The site on this target, a response regulatory domain-containing protein from a Dehalococcoidia bacterium, poses a mixed chemical problem. A helix displays greasy side chains beside acidic ones, and a neighboring strand offers polar backbone groups. A binder must cover the hydrocarbon without stranding the polar atoms.

Target sequence: MQEQRRVLVVGRDTDDMDTVTSTLEGSGYSVTGTLHDDIAIDLAASSEFDAILMADMTQKERTELRGEVLRKQPKIKVVQAEGPESVLTLLKQALR

Starting nanobody: EVQLVESGGGLVQAGGSLRLSCVASGIIISDRPMAWYRQPPGNERDWVATIEKKLTYYADSVKGRFTVSRDNAKNTLYLQMNSLEPEDTATYYCWDYKEKIWGQGTLVTVSS

Predicted structure:
Amino acid sequence: MQEQRRVLVVGRDTDDMDTVTSTLEGSGYSVTGTLHDDIAIDLAASSEFDAILMADMTQKERTELRGEVLRKQPKIKVVQAEGPESVLTLLKQALR
Amino acid sequence: EVQLVESGGGLVQAGGSLRLSCVASGIIISDRPMAWYRQPPGNERDWVATIEKKLTYYADSVKGRFTVSRDNAKNTLYLQMNSLEPEDTATYYCWDYKEKIWGQGTLVTVSS
């Protein structure tokens, strides 16, 4: 059986979040999703995640969130989604 | 003017329960991301719990013992604290992620 990896998903759009969450949970990941960077930072400060997936963000937002999350969990894998179709492929690659 | 006012703190014996309230004014809290933090004496503020719409999130140290909720009709955020331990002693603060404001805090002291 595949180990259940814990993924933090941070985005901006509710429909994209629902799609990404359903896709990842359907592939066996434990997903925690939020639309707010500050919540993501709080979660990263308190709970361990194997990866953070960032979607629907500007480059400035991604850079800032990445920095904050890596301060809390230096070994977390950072995945930047280009669109919903690529999230599973990118996540599998990052977690290999 | 946006204000958050915490209440419900006090002295409680270990193993006891307490419910904190945070009454908001100047904003409508329904569906807003809001949190509880606490500051133990002589330490930095620590995140405790967050509510985002209907989803709730907890720090590992309080999972299973604390419950965050809100009553939209009263514009009030709650923190139900059960099975309290001396290390839960702190000033508890309400936080609104959008306005980035704190309440004034309410002191909880858990005695052994």

All structures and binding outcomes here are computed predictions, not experimental findings. Numbering is sequential along each chain, not by an antibody scheme. Residues are the binder's unless marked as the target's. Each candidate is made from, and compared with, the working design, the best so far.

Problem. Glu52 in CDR2 hydrogen-bonds to target Thr34 and the Leu35 backbone, and touches target His36 and Ile39. Is Glu52 to Tyr an upgrade or a downgrade?

Solution. A predicted downgrade. No reliable pose emerges, but the bulky ring plausibly cannot reproduce the carboxylate's hydrogen bonds.

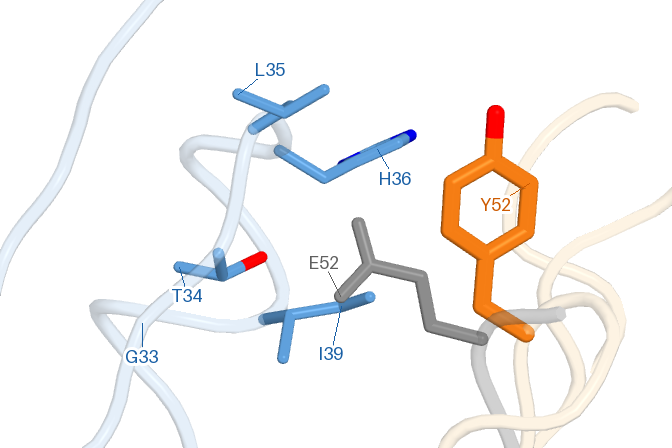
Glu52 to Tyr near target Thr34 and Leu35, with the old side chain gray, the new one orange and target residues blue. These views use one predicted model apiece and draw its polar contacts as dashes; a bond that most other predictions lack is treated as absent in the text.

Problem. Ala59 grazes target Ser46, while Tyr97 in CDR3 lies against target Asp38 and Ile39 and hydrogen-bonds to target Asp42. Does combining Glu52 to Arg, Ala59 to Leu and Tyr97 to Phe cost any binding?

Solution. Yes, a loss is predicted. The pose is uncertain; removing two hydrogen-bonding groups may be responsible.

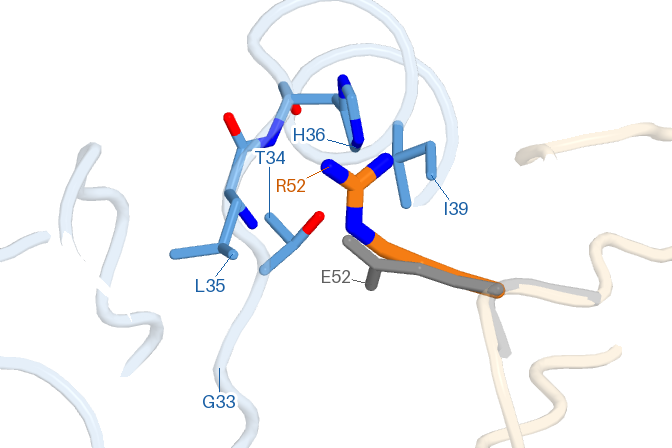
Glu52 to Arg, overlaid on the earlier pose, near target Thr34 and His36.

Problem. Tyr57 in CDR2 covers target Thr32, Ile39 and Leu43 and hydrogen-bonds to the target's Gly33 backbone. Is Tyr57 to His worth making?

Solution. Probably, yes: a large gain is predicted, and this becomes the working design. Histidine keeps the backbone bond and the contact with target Leu43. Its shorter side chain may fit more easily beside the strand.

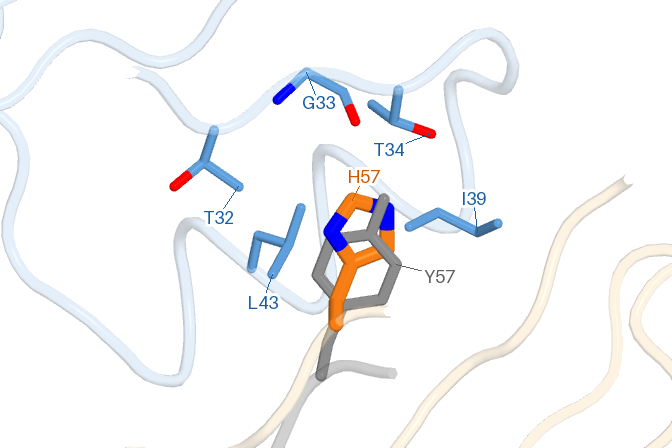
Tyr57 to His near target Gly33 and Leu43.

Problem. Thr50 rests on target Ile39, as do Glu52 and Tyr97. Would Thr50 to Tyr, Glu52 to Asn and Tyr97 to Lys make binding weaker or stronger?

Solution. Much weaker, the prediction says, with no dependable pose. Crowding and lost hydrogen bonds are both possible causes.

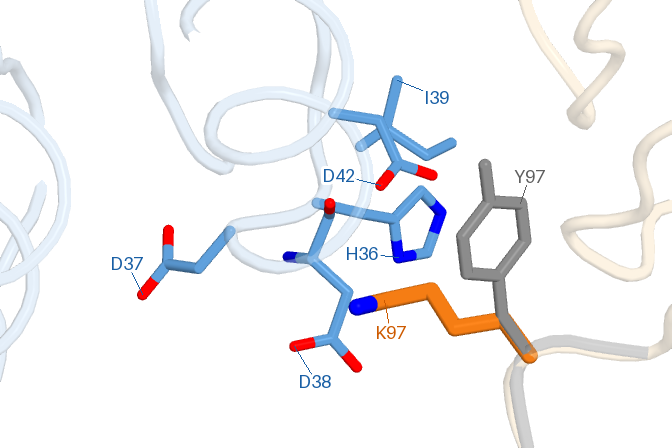
Tyr97 to Lys, overlaid on the earlier pose, near target Asp38 and Asp42.

Problem. Lys53 has no lasting target contact. Does Lys53 to Gly at least match the working design?

Solution. Yes, it matches in predicted binding, but is not adopted. Glycine also makes no contact, and Tyr97 loses its packing against target Asp42 at no evident cost.

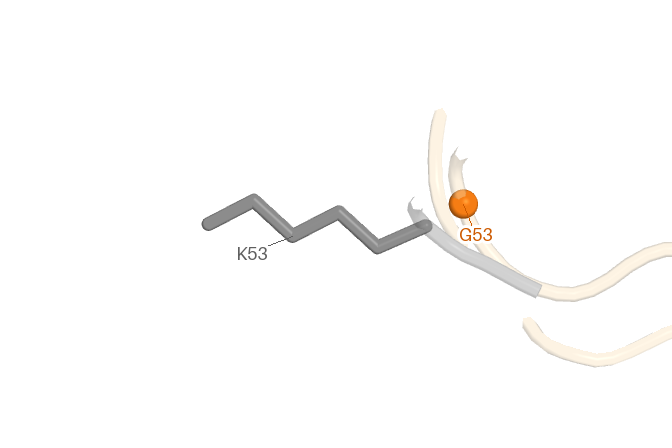
Lys53 to Gly, with no target residue close enough to draw.

Problem. Ile29 in CDR1 does not engage the target. Is binding impaired by Ile29 to Val?

Solution. No, predicted binding is preserved, presumably because valine is also outside the interface. The working design stays.

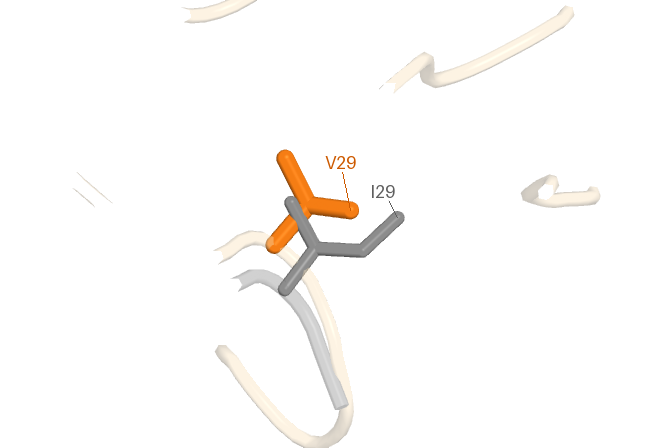
Ile29 to Val, with no target residue nearby.

Problem. Pro33 in CDR1 leans on target His36, while Glu52 and Tyr97 bond to target Thr34 and Asp42. Is Pro33 to Asp with Glu52 to Asp and Tyr97 to Met an upgrade or a downgrade?

Solution. A large predicted downgrade. The binder cannot be placed reliably, perhaps because contacts in all three loops are disturbed together.

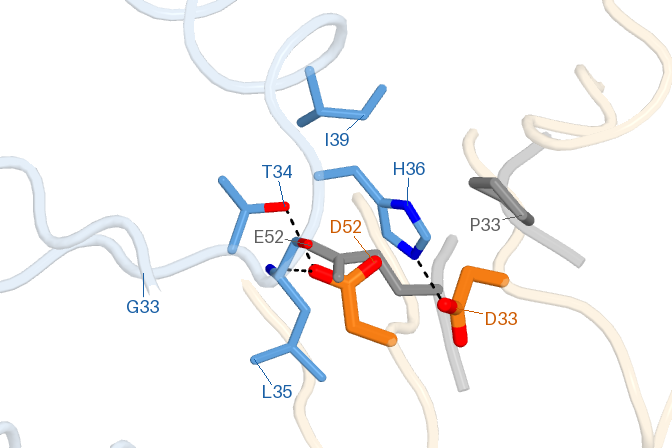
Glu52 to Asp and Pro33 to Asp near target Thr34 and His36.

Problem. Leu55 brushes target Gly33 and Thr34, and Thr50 and Glu52 meet target Ile39. Do Thr50 to Glu, Glu52 to Asp and Leu55 to Val cost anything?

Solution. Yes, much of the predicted binding. No pose is trustworthy, though burying a carboxylate against target Ile39 could be expensive.

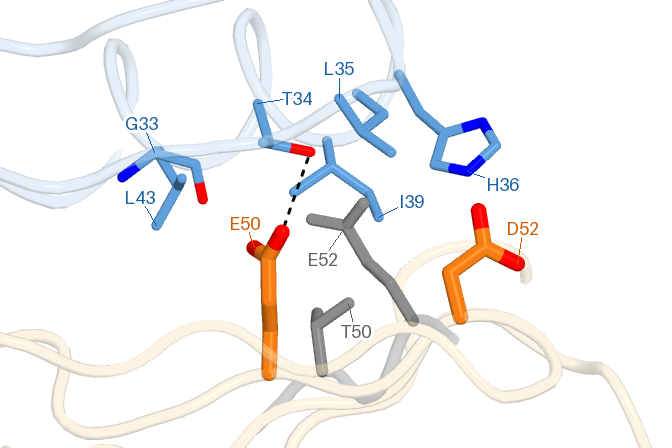
Glu52 to Asp and Thr50 to Glu near target Thr34 and Ile39.

Problem. Lys100 forms a salt bridge with target Asp38, while Pro33 and Thr50 cover target His36 and Ile39. Are Pro33 to Ile, Thr50 to Arg and Lys100 to Asn worth making?

Solution. Probably not; binding is predicted to fall sharply. The pose is unresolved, but added bulk and the missing salt bridge are reasonable suspects.

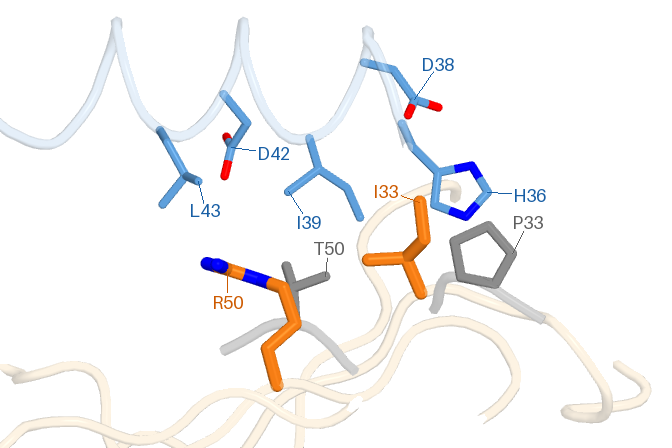
Thr50 to Arg and Pro33 to Ile near target His36 and Ile39.

Problem. Glu52 and Leu55 face the target's strand, and Tyr97 its helix. Would Glu52 to Asp, Leu55 to Phe and Tyr97 to Trp weaken or strengthen binding?

Solution. They are expected to weaken it greatly, and no convincing pose appears. Aspartate may reach too little, or the larger rings too far.

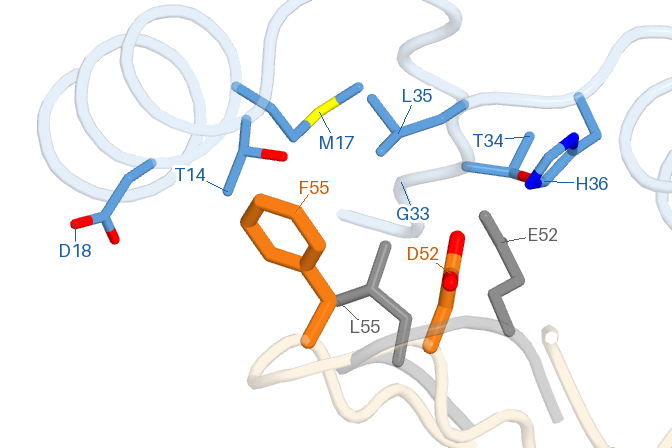
Glu52 to Asp and Leu55 to Phe near target Gly33 and Thr34.

Problem. Met34, Lys98 and Glu99 lack stable target contacts. Does a candidate with Met34 to Leu, Lys98 to Asp and Glu99 to Leu at least equal the working design?

Solution. Yes, it surpasses it in predicted binding, and all three changes are carried forward. Asp98 hydrogen-bonds to target His36, while neither leucine engages the target. Tyr97 replaces Glu52 in packing against that histidine, His57 reaches target Ile39, and Asp60 gains a backbone hydrogen bond with target Ser46. The new bonds and the removal of a lysine may help, but no change is tested alone.

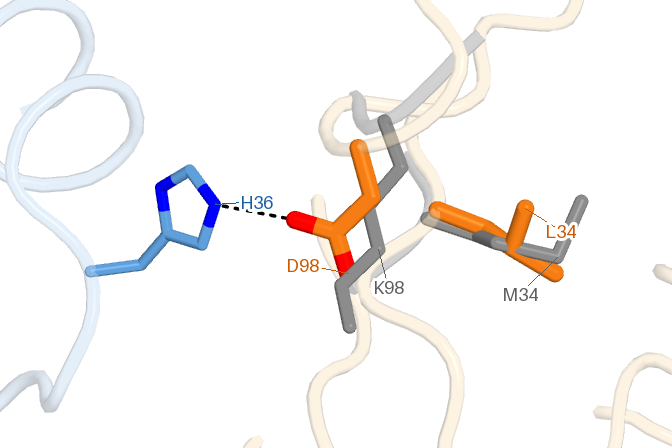
Lys98 to Asp and Met34 to Leu, with target His36.

Problem. Glu52 still bonds to target Thr34 and Leu35, His57 covers target Ile39 and Leu43, and Asp98 holds target His36. Is binding impaired by Glu52 to Asp, His57 to Phe and Asp98 to Lys?

Solution. Yes, it is predicted to be impaired. Asp52 bonds to target His36 instead, Lys98 finds no partner, and Phe57 adds target Thr32. The lost hydrogen bonds probably outweigh the extra packing.

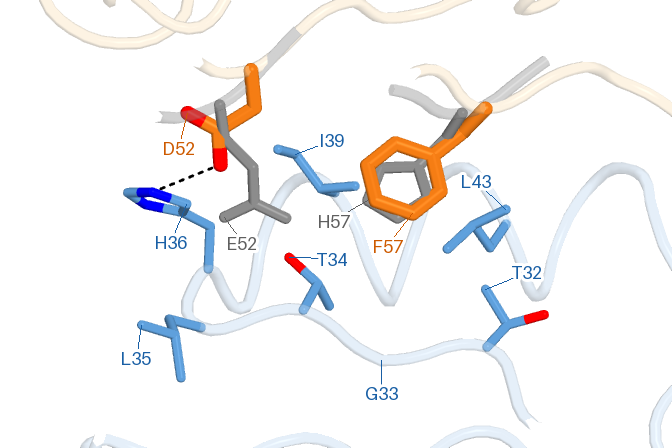
His57 to Phe and Glu52 to Asp near target Thr32, His36 and Ile39.

Problem. Lys53 remains unengaged in the current working design. Is Lys53 to Gly now an upgrade or a downgrade?

Solution. Neither; the prediction is a sideways move, and it is not kept. Glycine again has no target partner.

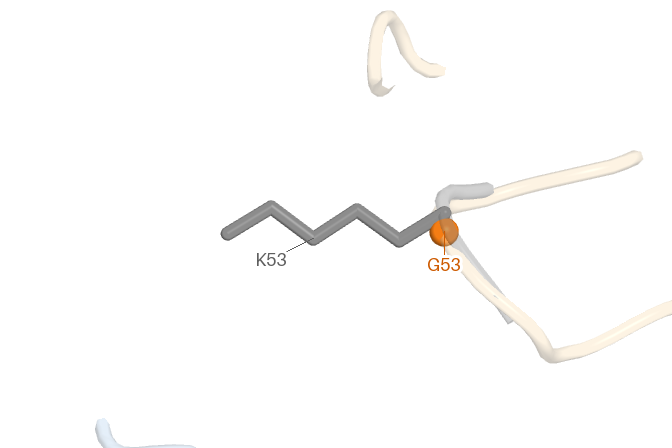
Lys53 to Gly, with no target residue in range.

Problem. Ile28 in CDR1 makes no persistent target contact. Does Ile28 to Ser cost anything?

Solution. No, modelled binding holds, likely because serine also stays clear of the target. The working design is unchanged.

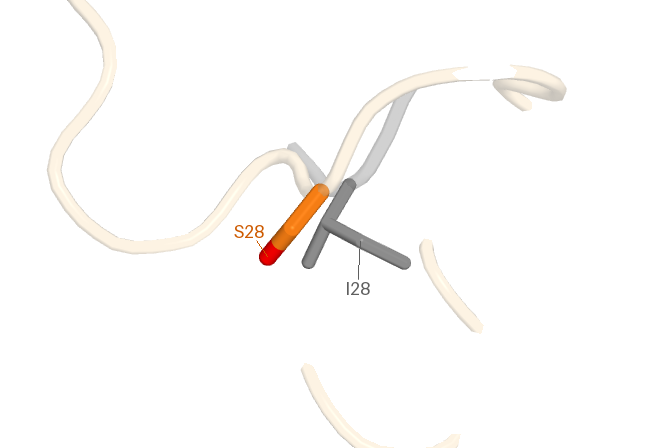
Ile28 to Ser, with no target residue near enough to show.

Problem. Leu55 skims target Gly33 and Thr34, and His57 rests on target Ile39 and Leu43. Are Ile28 to Ser, Leu55 to Thr and His57 to Phe worth making together?

Solution. Probably, yes. A gain is predicted, and all three enter the working design. Ser28 and Thr55 make no lasting contact, while Phe57 spans target Thr32, Ile39 and Leu43. Phenylalanine may supply tyrosine's coverage without a hydroxyl to accommodate, though Thr55 could also contribute.

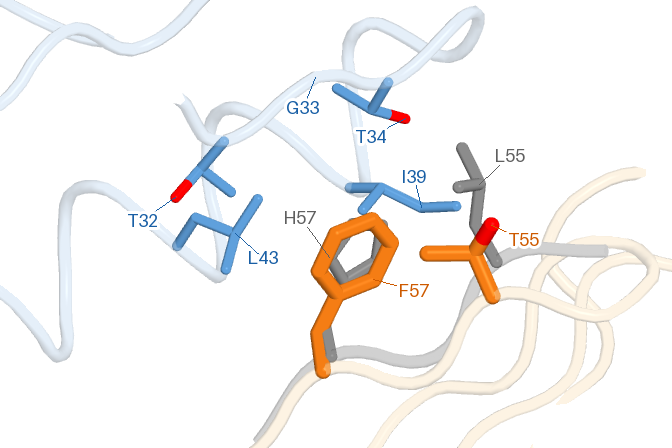
His57 to Phe and Leu55 to Thr near target Thr32, Ile39 and Leu43.

Problem. Pro33 and Asp98 both meet target His36, and Phe57 covers the patch around target Leu43. Would Pro33 to Ser, Phe57 to His and Asp98 to Thr give weaker or stronger binding?

Solution. Much weaker, as modelled. Ser33 only grazes target His36 and Ile39, His57 keeps just target Leu43, and Thr98 loses the hydrogen bond. Two parts of the interface seem to loosen at once.

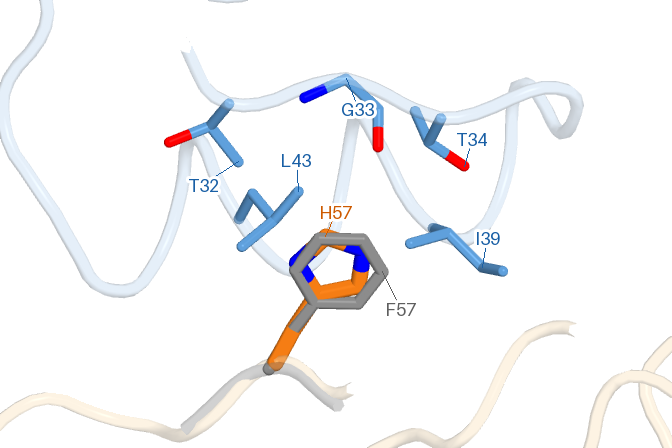
Phe57 to His near target Thr32, Ile39 and Leu43.

Problem. Ala59 brushes target Ser46, Tyr97 bonds to target Asp42, and Lys100 pairs with target Asp38. Do Ala59 to Leu, Tyr97 to Leu and Lys100 to Asn clear the bar set by the working design?

Solution. No, predicted binding falls far short. In a different pose, Leu97 lies on target His36 and Ile39, Leu59 makes only glancing contacts, and Asn100 has no partner. Losing the grip on both target aspartates is a likely cause.

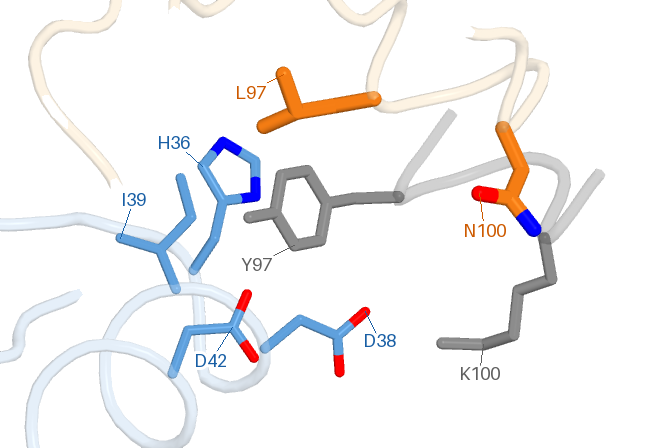
Tyr97 to Leu and Lys100 to Asn near target Asp38 and Asp42.

Problem. Pro33 touches target His36, while Thr50 and Tyr97 share target Ile39. Is Pro33 to Met with Thr50 to Gly and Tyr97 to Trp an upgrade or a downgrade?

Solution. A steep predicted downgrade. Met33 moves onto target Ile39, Gly50 loses contact, and Trp97 bonds to target Asp38 rather than Asp42. Glu52 loses its bond to the target's Leu35 backbone. New contacts, including a salt bridge from Asp60 to target Arg6, apparently cannot compensate.

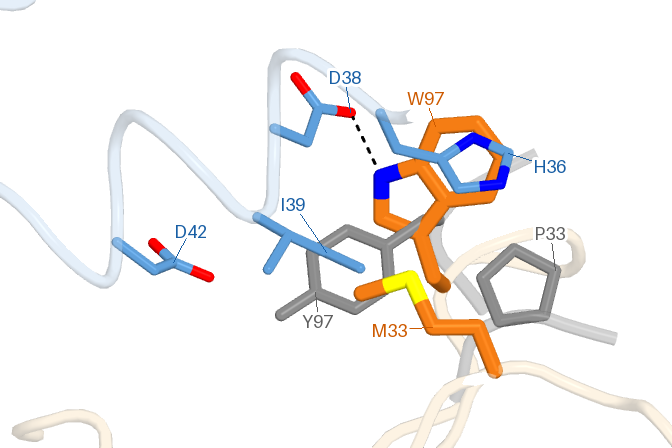
Tyr97 to Trp and Pro33 to Met near target Asp38 and Ile39.

Problem. Glu52 and Tyr97 hydrogen-bond to the target's strand and helix, and Ala59 just reaches target Ser46. Is Glu52 to Ile with Ala59 to Leu and Tyr97 to Ala a step up or down?

Solution. A long step down in predicted binding. Ile52 touches target Thr34 and Leu35 without hydrogen bonds, Ala97 meets only target His36, and Leu59 grazes target Ser47. The binder shifts, taking Trp47 off target Asp42 and Ser46, which suggests the lost polar groups help fix its position.

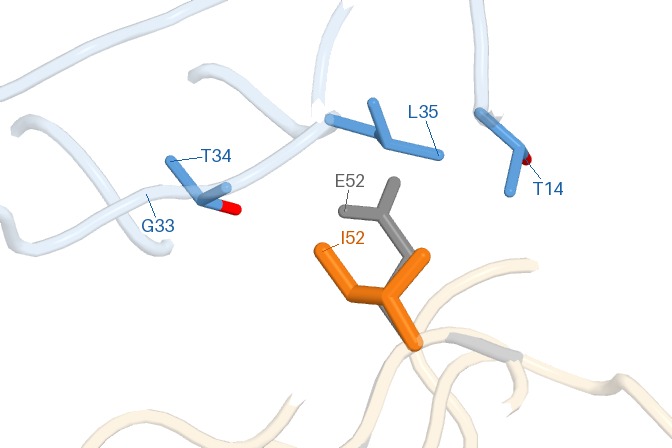
Glu52 to Ile near target Thr34 and Leu35, with the old binder overlaid on the new pose.

The best design overall carries Ile28 to Ser, Met34 to Leu, Leu55 to Thr, Tyr57 to Phe (by way of His), Lys98 to Asp and Glu99 to Leu. Its interface is confidently modelled, and it is predicted to bind far better than the start.

Final sequence: EVQLVESGGGLVQAGGSLRLSCVASGISISDRPLAWYRQPPGNERDWVATIEKKTTFYADSVKGRFTVSRDNAKNTLYLQMNSLEPEDTATYYCWDYDLKIWGQGTLVTVSS

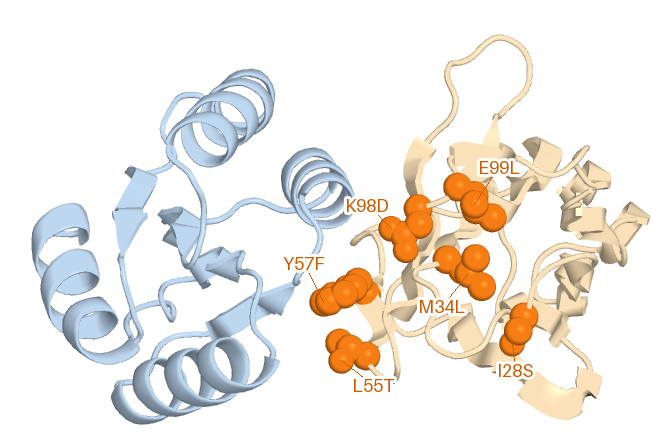
The final complex, with the target pale blue, the binder pale orange and side chains that differ from the start as orange spheres.

The predictions favor a binder that covers target Ile39 and Leu43 and satisfies the polar groups around them. Coverage comes from framework Trp47, a small Thr50 and a ring without a hydroxyl at position 57, phenylalanine in the best design. Glu52 supplies a carboxylate long enough to reach target Thr34 and the Leu35 backbone, while compact Pro33 and acidic Asp98 attend to target His36. The hydroxyl-bearing Tyr37 and Tyr97 bond to target Asp42, positive Lys100 pairs with target Asp38, and Asp60 bonds to target Ser46 and Ser47.

The predictions argue against replacing Glu52, where every candidate that does so fares worse. The same holds for Pro33, Thr50, Tyr97, Asp98 and Lys100, and for leucine at position 59, although those changes occur only in combinations. The single changes at positions 28, 29 and 53, away from the interface, make little predicted difference.